Side-chain replacements in a nanobody directed at a SirA family protein

The target is a SirA family protein from Metallosphaera.

Target sequence: MKILRELEFRREEICGANNPVRIIINTVRELGDCEGIKVKVNDYDWVLTLRNLAEIHDFEVEEGKEENNFLNLIVYKRC

Starting nanobody, numbered sequentially along the chain as the target is: EVQLVESGGGVVQPGGSLRLSCAASGFTSNIPVMYWYRQAAGIERELIAAIFDDGWTAYVDSVKGRFTISRDNSENTMYLQMNSLRAEDTGLYYCATDARLYSGRALLYWGQGTLVTVSS

In silico complex, binder last:
């Protein structure tokens, strides 16, 4: 599996109706099989939504360590 | 009290149409995303469509082009327009949402479901 990008989203920097989950999904959908991204987030609600939407998309969400109130994720297209 | 109430289910012939509604009440803040799931007999519940509060939508391939999800944020109501219905669309249709009620984490909330039967 190849990591092509890193993204970071902070709740305090997000305004209005913008939802980082939509950005993450659209980014991963453009990748090839077995390609992924690293994502850092400090809002676990986004992780719940992302996991739910992964069910209708062909990708996986792996949770890594939480550091300094950020959760590290790997989101990748299924091989 | 948080509630999701589905309605609009019924019996239709193949090729027919139905419009489902989901009324959300008891939520104290904006609902970022709402979902439709369905469950056929003997099968696990499956997510079929989602809509965000800004109108962004996603669909599973099997319903794309036939089903349209929409929402009315002023009434916290979500809809599913189902066209060109097939026998395999028969099942119990659930409304669901991720929502934060208080200072806790967001949770997935479910309605009780509305039955759709497609048969000749």
């Amino acid at each position: 599996m190849k990591i092509l990008r890193e993204l970071e989203f902070r709740r305090e920097e997000i305004c209005g109706a913008n939802n980082p989950v939509r950005i993450i999904i659209n980014t991963v959908r453009e990748l090839g099989d077995c390609e992924g991204i690293k994502v850092k987030v400090n809002d676990y609600d986004w992780v719940l939504t992302l996991r739910n939407l992964a069910e209708i998309h062909d990708f996986e969400v792996e949770e890594g360590k939480e550091e300094n109130n950020f959760l590290n994720l790997i989101v990748y297209k299924r091989c | 009290e948080v509630q999701l109430v589905e309605s609009g289910g019924g019996v239709v012939q193949p090729g027919g149409s139905l419009r489902l509604s989901c009324a959300a009440s008891g939520f104290t803040s904006n609902i970022p995303v709402m979902y439709w799931y369905r469950q056929a007999a003997g099968i696990e519940r499956e997510l079929i469509a989602a809509i965000f509060d800004d109108g962004w939508t996603a669909y599973v391939d099997s319903v794309k082009g036939r089903f349209t999800i929409s929402r009315d944020n002023s009434e916290n109501t979500m809809y599913l327009q189902m066209n060109s219905l097939r026998a395999e669309d028969t099942g119990l249709y659930y409304c669901a949402t991720d929502a934060r009620l208080y200072s806790g984490r967001a949770l997935l909330y479910w309605g009780q479901g509305t039955l759709v039967t497609v048969s000749s």

Nothing here rests on measurement: all structures and effects are predictions.

1. D98N, in the nanobody's CDR3, likely favors complex formation. The aspartate lies against target L48 and hydrogen-bonds to target T49 and N52; the asparagine keeps the L48 and T49 contacts. Elsewhere, binder F52 gains target T49 and binder V60 gains target I56, while CDR3 gives up a salt bridge to target D43, packing on Y44 and a backbone hydrogen bond to D45. A neutral amide may be easier to bury than a carboxylate near the acidic target D45. This variant becomes the parent sequence.

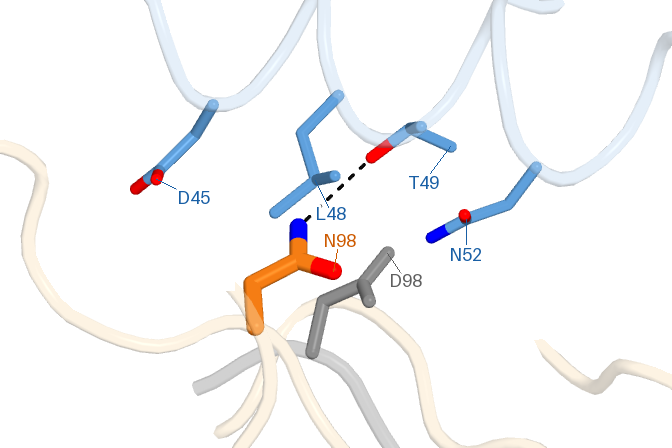
D98N, with the old side chain in gray, the new one in orange, and target D45, L48, T49 and N52 in blue. Dashes in these pictures mark polar contacts in a single prediction; the text counts only contacts that most of the models share.

2. In the V33G variant, binding is predicted to be far weaker than in the parent sequence. The CDR1 valine only grazes target T49, yet with glycine the nanobody cannot be placed reliably on the target. So marginal a contact does not explain the loss, and glycine may instead loosen the loop. Valine stays.

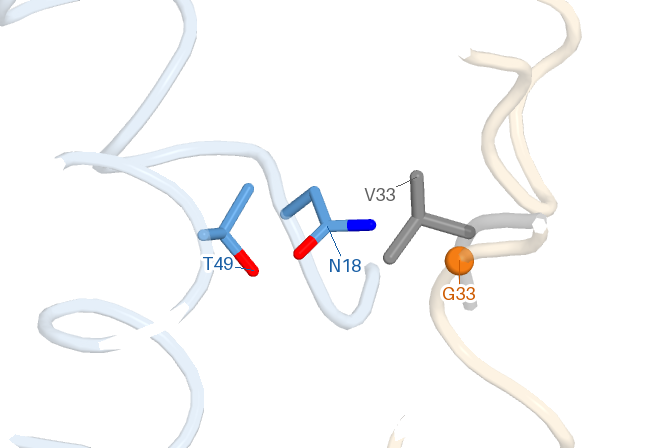
V33G beside target N18 and T49.

3. The expected effect of Y35D with D54E on affinity is severely detrimental. In the parent sequence, Y35 of CDR1 rests on target N52 and hydrogen-bonds to it, while D54 of CDR2 forms a salt bridge with target R22. The variant has no dependable binding mode and is discarded. Exchanging a ring for a short acid is more drastic than lengthening an acid, but this pair does not separate the two effects.

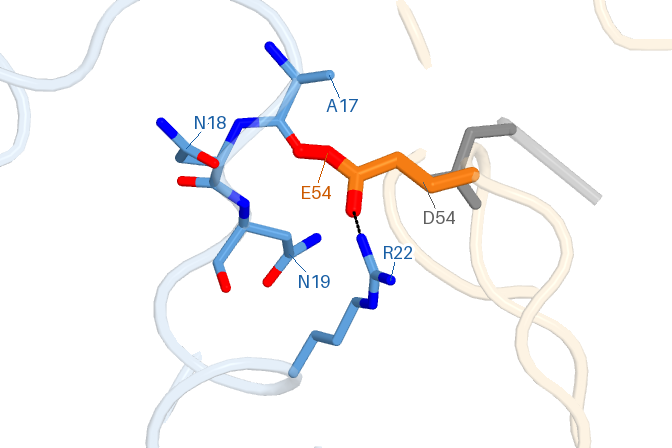
D54E with target A17, N18, N19 and R22.

4. L101R likely leaves complex formation unaffected. The CDR3 leucine leans on target Y44, whereas arginine finds no lasting partner. That packing therefore seems to contribute little, and the parent sequence is unchanged.

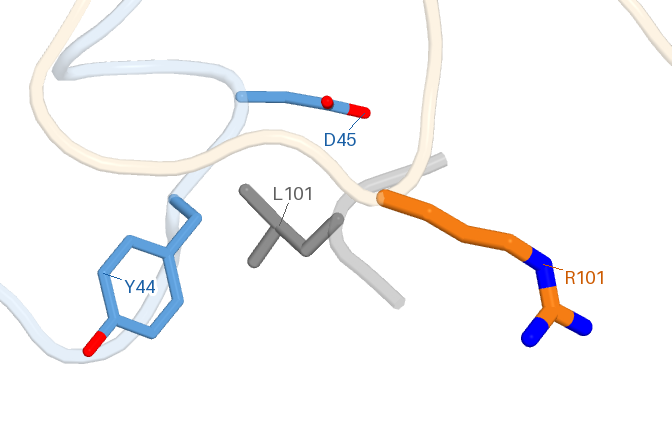
L101R near target Y44 and D45.

5. With Y35H, the modelled association is much weaker than that of the parent sequence. Histidine is aromatic and can form hydrogen bonds, but no well-defined complex emerges. Its smaller, more polar ring probably cannot reproduce the reach and packing of tyrosine at target N52. The replacement is dropped.

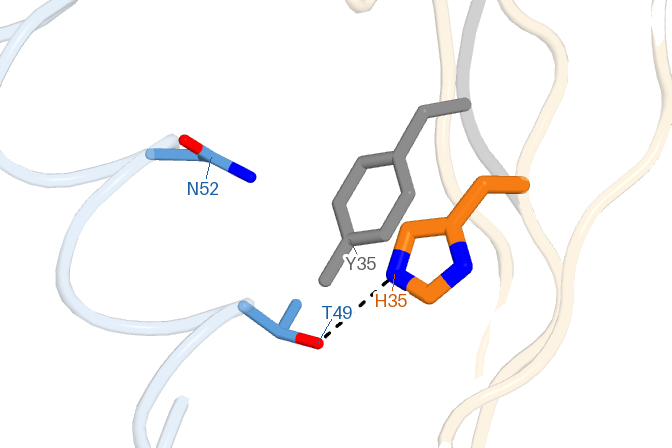
Y35H with target T49 and N52.

6. For Y35F, the predicted effect on affinity is detrimental. Phenylalanine keeps the ring but lacks the hydroxyl needed for a side-chain hydrogen bond to target N52, and the docking is again uncertain. The penalty is smaller than with histidine, which suggests that both the ring and its hydroxyl matter. Tyrosine is retained.

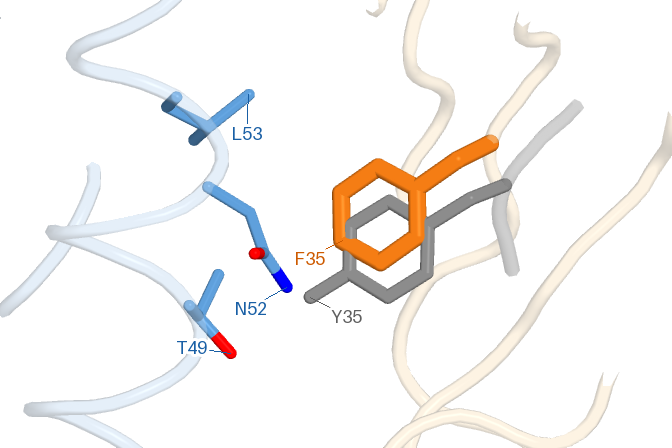
Y35F with target T49, N52 and L53.

7. F52N likely disfavors complex formation. The CDR2 phenylalanine covers target N19, V21, T49 and L53, while asparagine merely brushes N19. A small polar group appears to be a poor cover for this largely nonpolar patch. New contacts from binder V33 to target T49 and from binder N98 to the backbone of target D45 do not compensate, and F52 stays.

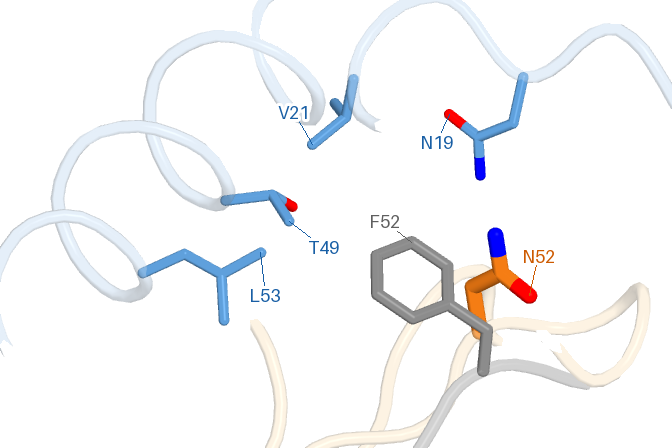
F52N among target N19, V21, T49 and L53.

8. In the variant combining W56M and L101V, computed binding is weaker than in the parent sequence. The CDR2 tryptophan spans R22 and I25 on a target helix, but methionine reaches only R22. Valine at binder position 101 also loses target Y44. Since L101R sheds that contact without penalty, loss of the broad indole ring is the likelier cause. Neither replacement is kept.

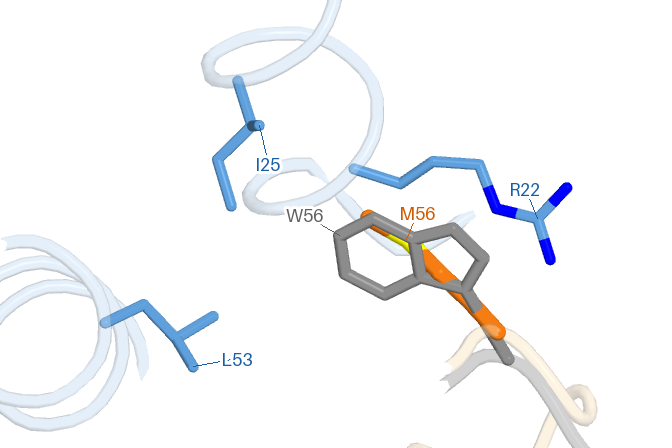
W56M with target R22, I25 and L53.

9. Together, Y59R and N98E are expected to lower affinity. Position 59 in CDR2 hardly meets target I56 with either side chain. Binder E98 packs against target L48 and T49 and hydrogen-bonds to T49 and N52, and other CDR3 residues regain contacts with target Y44 and D45, though binder W56 loses target I25. Burying a negative charge again may cost more than the added bonds return, in line with D98N, but Y59R could also be responsible. The pair is set aside.

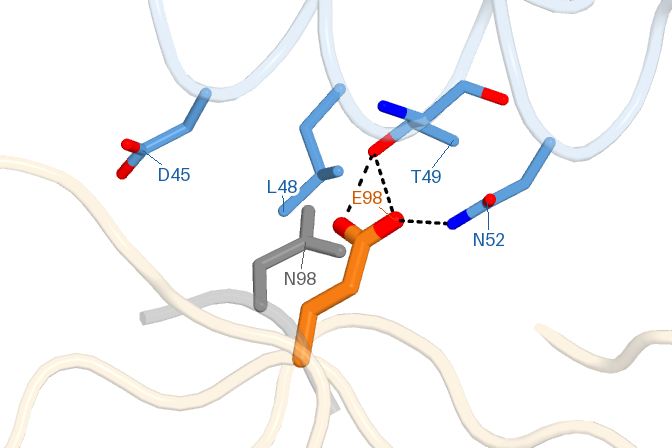
N98E with target D45, L48, T49 and N52.

10. A99S probably makes no difference to complex formation. The CDR3 alanine only skims target L48, and serine makes no persistent contact, so there seems to be little to lose and no target partner for the hydroxyl. The parent sequence stands.

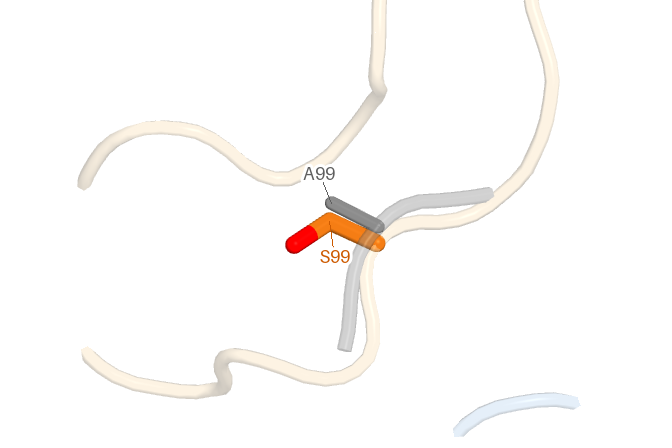
A99S, with no target residue near enough to be drawn.

11. The L101V variant is predicted to bind about as strongly as the parent sequence. The shorter valine loses target Y44, as arginine does, and is not adopted. Its neutrality in isolation points to W56M as the source of the loss in variant 8.

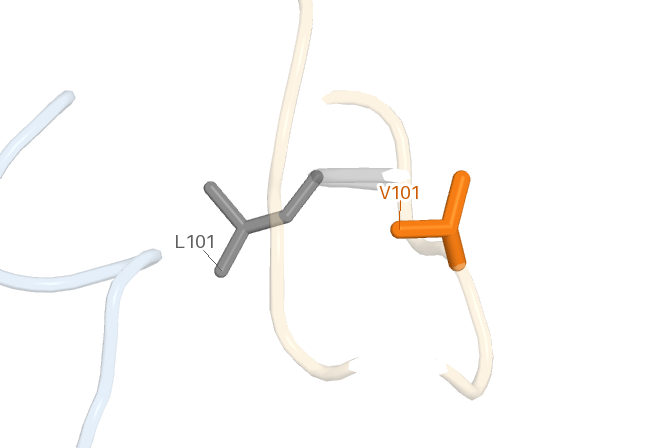
L101V, with the old binder laid onto the new pose and no target residue within drawing range.

12. The expected effect of A58E with G104R on affinity is beneficial. In CDR2, alanine scarcely reaches target L53, I56 and H57, whereas glutamate forms a salt bridge with target R29, packs on L53 and hydrogen-bonds to H57. In CDR3, arginine lies against target Y44, where glycine offers no stable contact. Binder W56 also gains target V21. Both longer side chains appear to extend the interface, although neither can be credited alone, and both enter the parent sequence.

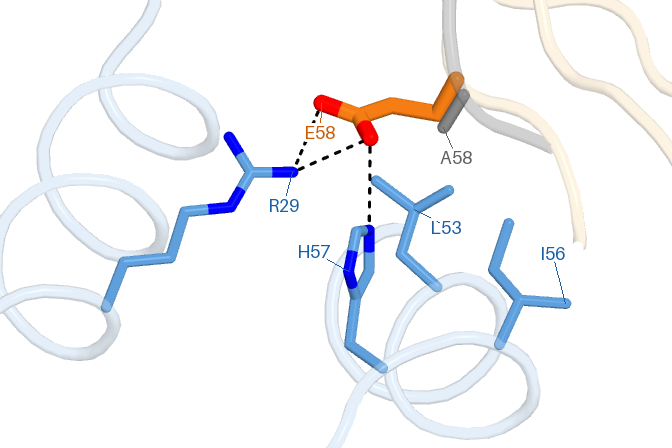
A58E with target R29, L53, I56 and H57.

13. P32F likely promotes complex formation. The CDR1 proline makes only glancing contact with target D45, while phenylalanine settles among target N19, V21, D45, W46 and T49. Around it, binder V33 packs on target T49, binder F52 on target V21, and binder D54 hydrogen-bonds to target N19. The ring plausibly fills a partly hydrophobic recess between helical segments, and release of the proline's backbone restraint may help. F32 is carried forward.

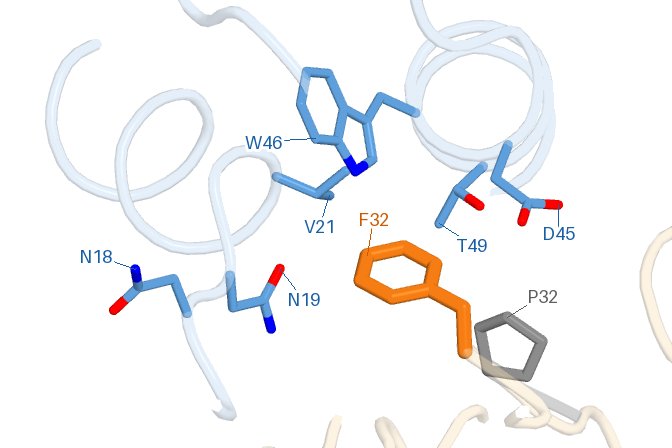
P32F among target N18, N19, V21, D45, W46 and T49.

14. With E58S and L108Q, modelled binding is about as strong as in the parent sequence. Serine keeps the hydrogen bond to target H57 but loses the salt bridge to R29 and the packing on L53. Position 108 in CDR3 only grazes target N52, before and after. The salt bridge thus appears dispensable, perhaps because water competes for such charges. The parent sequence is retained.

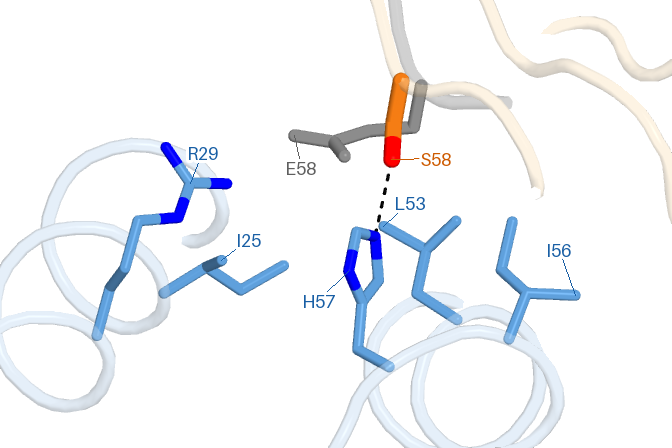
E58S with target I25, R29, L53, I56 and H57.

15. No appreciable effect on affinity is expected from E58T with R104S. Threonine preserves the contacts with target L53 and H57 but not R29. Serine gives up both the packing on target Y44 and the salt bridge that binder R104 now makes with E66 on a target strand. Glutamate, serine and threonine at position 58 all hydrogen-bond to target H57, so this bond may be the useful part of variant 12, though no variant isolates it. Neither replacement is adopted.

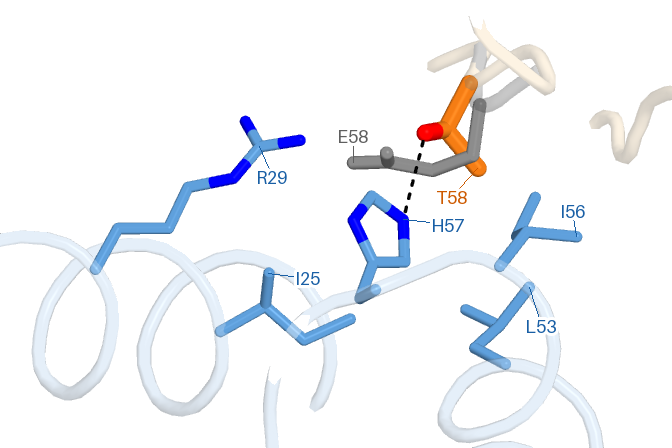
E58T with target I25, R29, L53, I56 and H57.

16. F52G with D54Y likely disfavors complex formation strongly. Glycine abandons the patch of target N19, V21, T49 and L53, and tyrosine trades the hydrogen bond to target N19 for packing on G16 and A17. Binder W56 gains target L53, but binder F32 loses target T49 and binder N98 loses a hydrogen bond to target D45. Removal of the F52 ring is a plausible cause, given F52N, although D54Y may add to it. The variant is rejected.

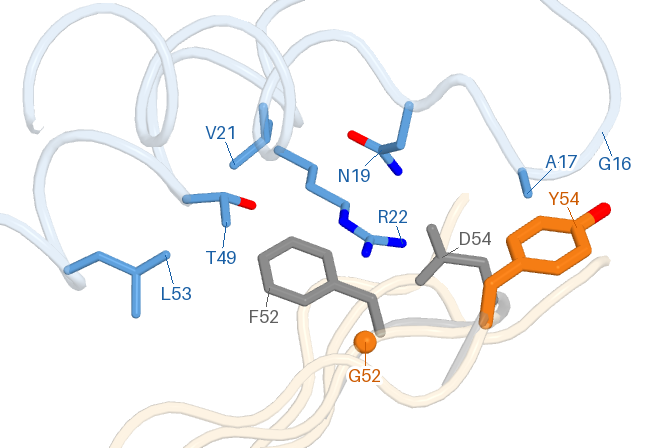
F52G and D54Y with target G16, A17, N19, V21, R22, T49 and L53.

17. In the L108Q variant, predicted binding roughly matches that of the parent sequence. Leucine lightly touches target N52, and glutamine does little more at L48 and N52, while binder N98 adds packing on target D45. As in variant 14, this position seems peripheral. Leucine remains.

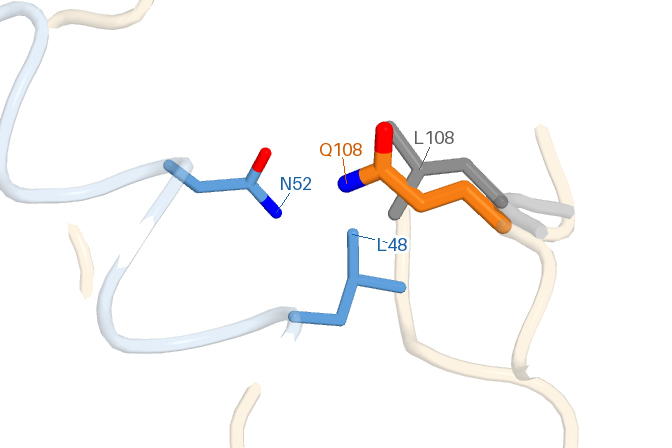
L108Q near target L48 and N52.

18. The computed effect of Y35N with D54F on affinity is highly detrimental. Asparagine loses the packing and hydrogen bond at target N52, presumably because it is too short. Phenylalanine lies against target N19 and R22 but cannot keep the hydrogen bond to N19. Binder F32 also loses target D45, and binder V33 loses target T49. The result fits the other losses at position 35, but the share of D54F is unresolved. Neither replacement is kept.

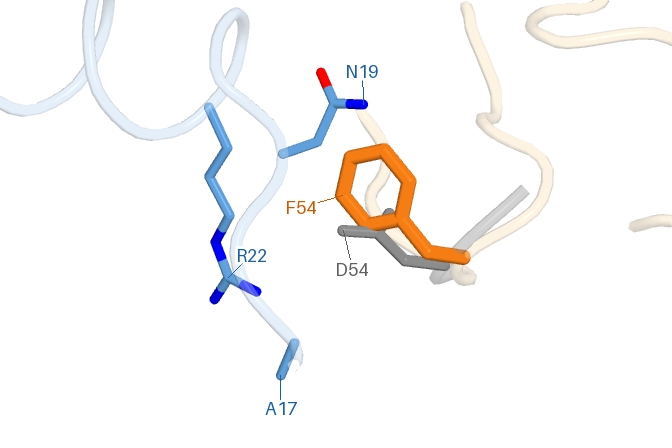
D54F with target A17, N19 and R22.

The best design overall is variant 13, which carries P32F, A58E, D98N and G104R. It is predicted to bind far better than the starting nanobody, and its interface is modelled with confidence.

Final sequence: EVQLVESGGGVVQPGGSLRLSCAASGFTSNIFVMYWYRQAAGIERELIAAIFDDGWTEYVDSVKGRFTISRDNSENTMYLQMNSLRAEDTGLYYCATNARLYSRRALLYWGQGTLVTVSS

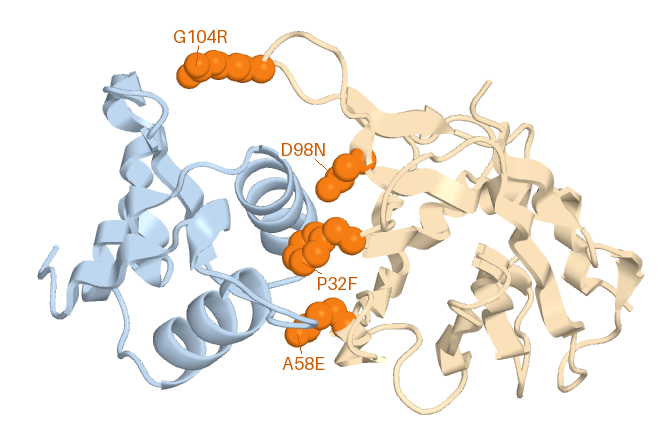
The final complex, with the target in pale blue, the nanobody in pale orange and the side chains that differ from the start as orange spheres.

Against this target, the predictions favor an interface carried by aromatic side chains in CDR1 and CDR2. Phenylalanines at binder positions 32 and 52 cover the surface around target N19, V21, W46, T49 and L53. Position 35 calls for tyrosine, with both ring and hydroxyl directed at target N52, and position 56 does better with tryptophan than methionine against target R22.

Around this core, the predictions favor a neutral amide at binder position 98, facing target D45 and T49, and a side chain at 58 that can hydrogen-bond to target H57, whether glutamate, serine or threonine. Aspartate at binder position 54 is a prudent choice beside target N19, although it is never replaced alone. Binder positions 99, 101, 104 and 108 tolerate the replacements tried, and the salt bridges to target R29 and E66 appear optional. The changes to avoid are smaller side chains at binder positions 35, 52 and 56, glycine at 33, and probably a negative charge at 98.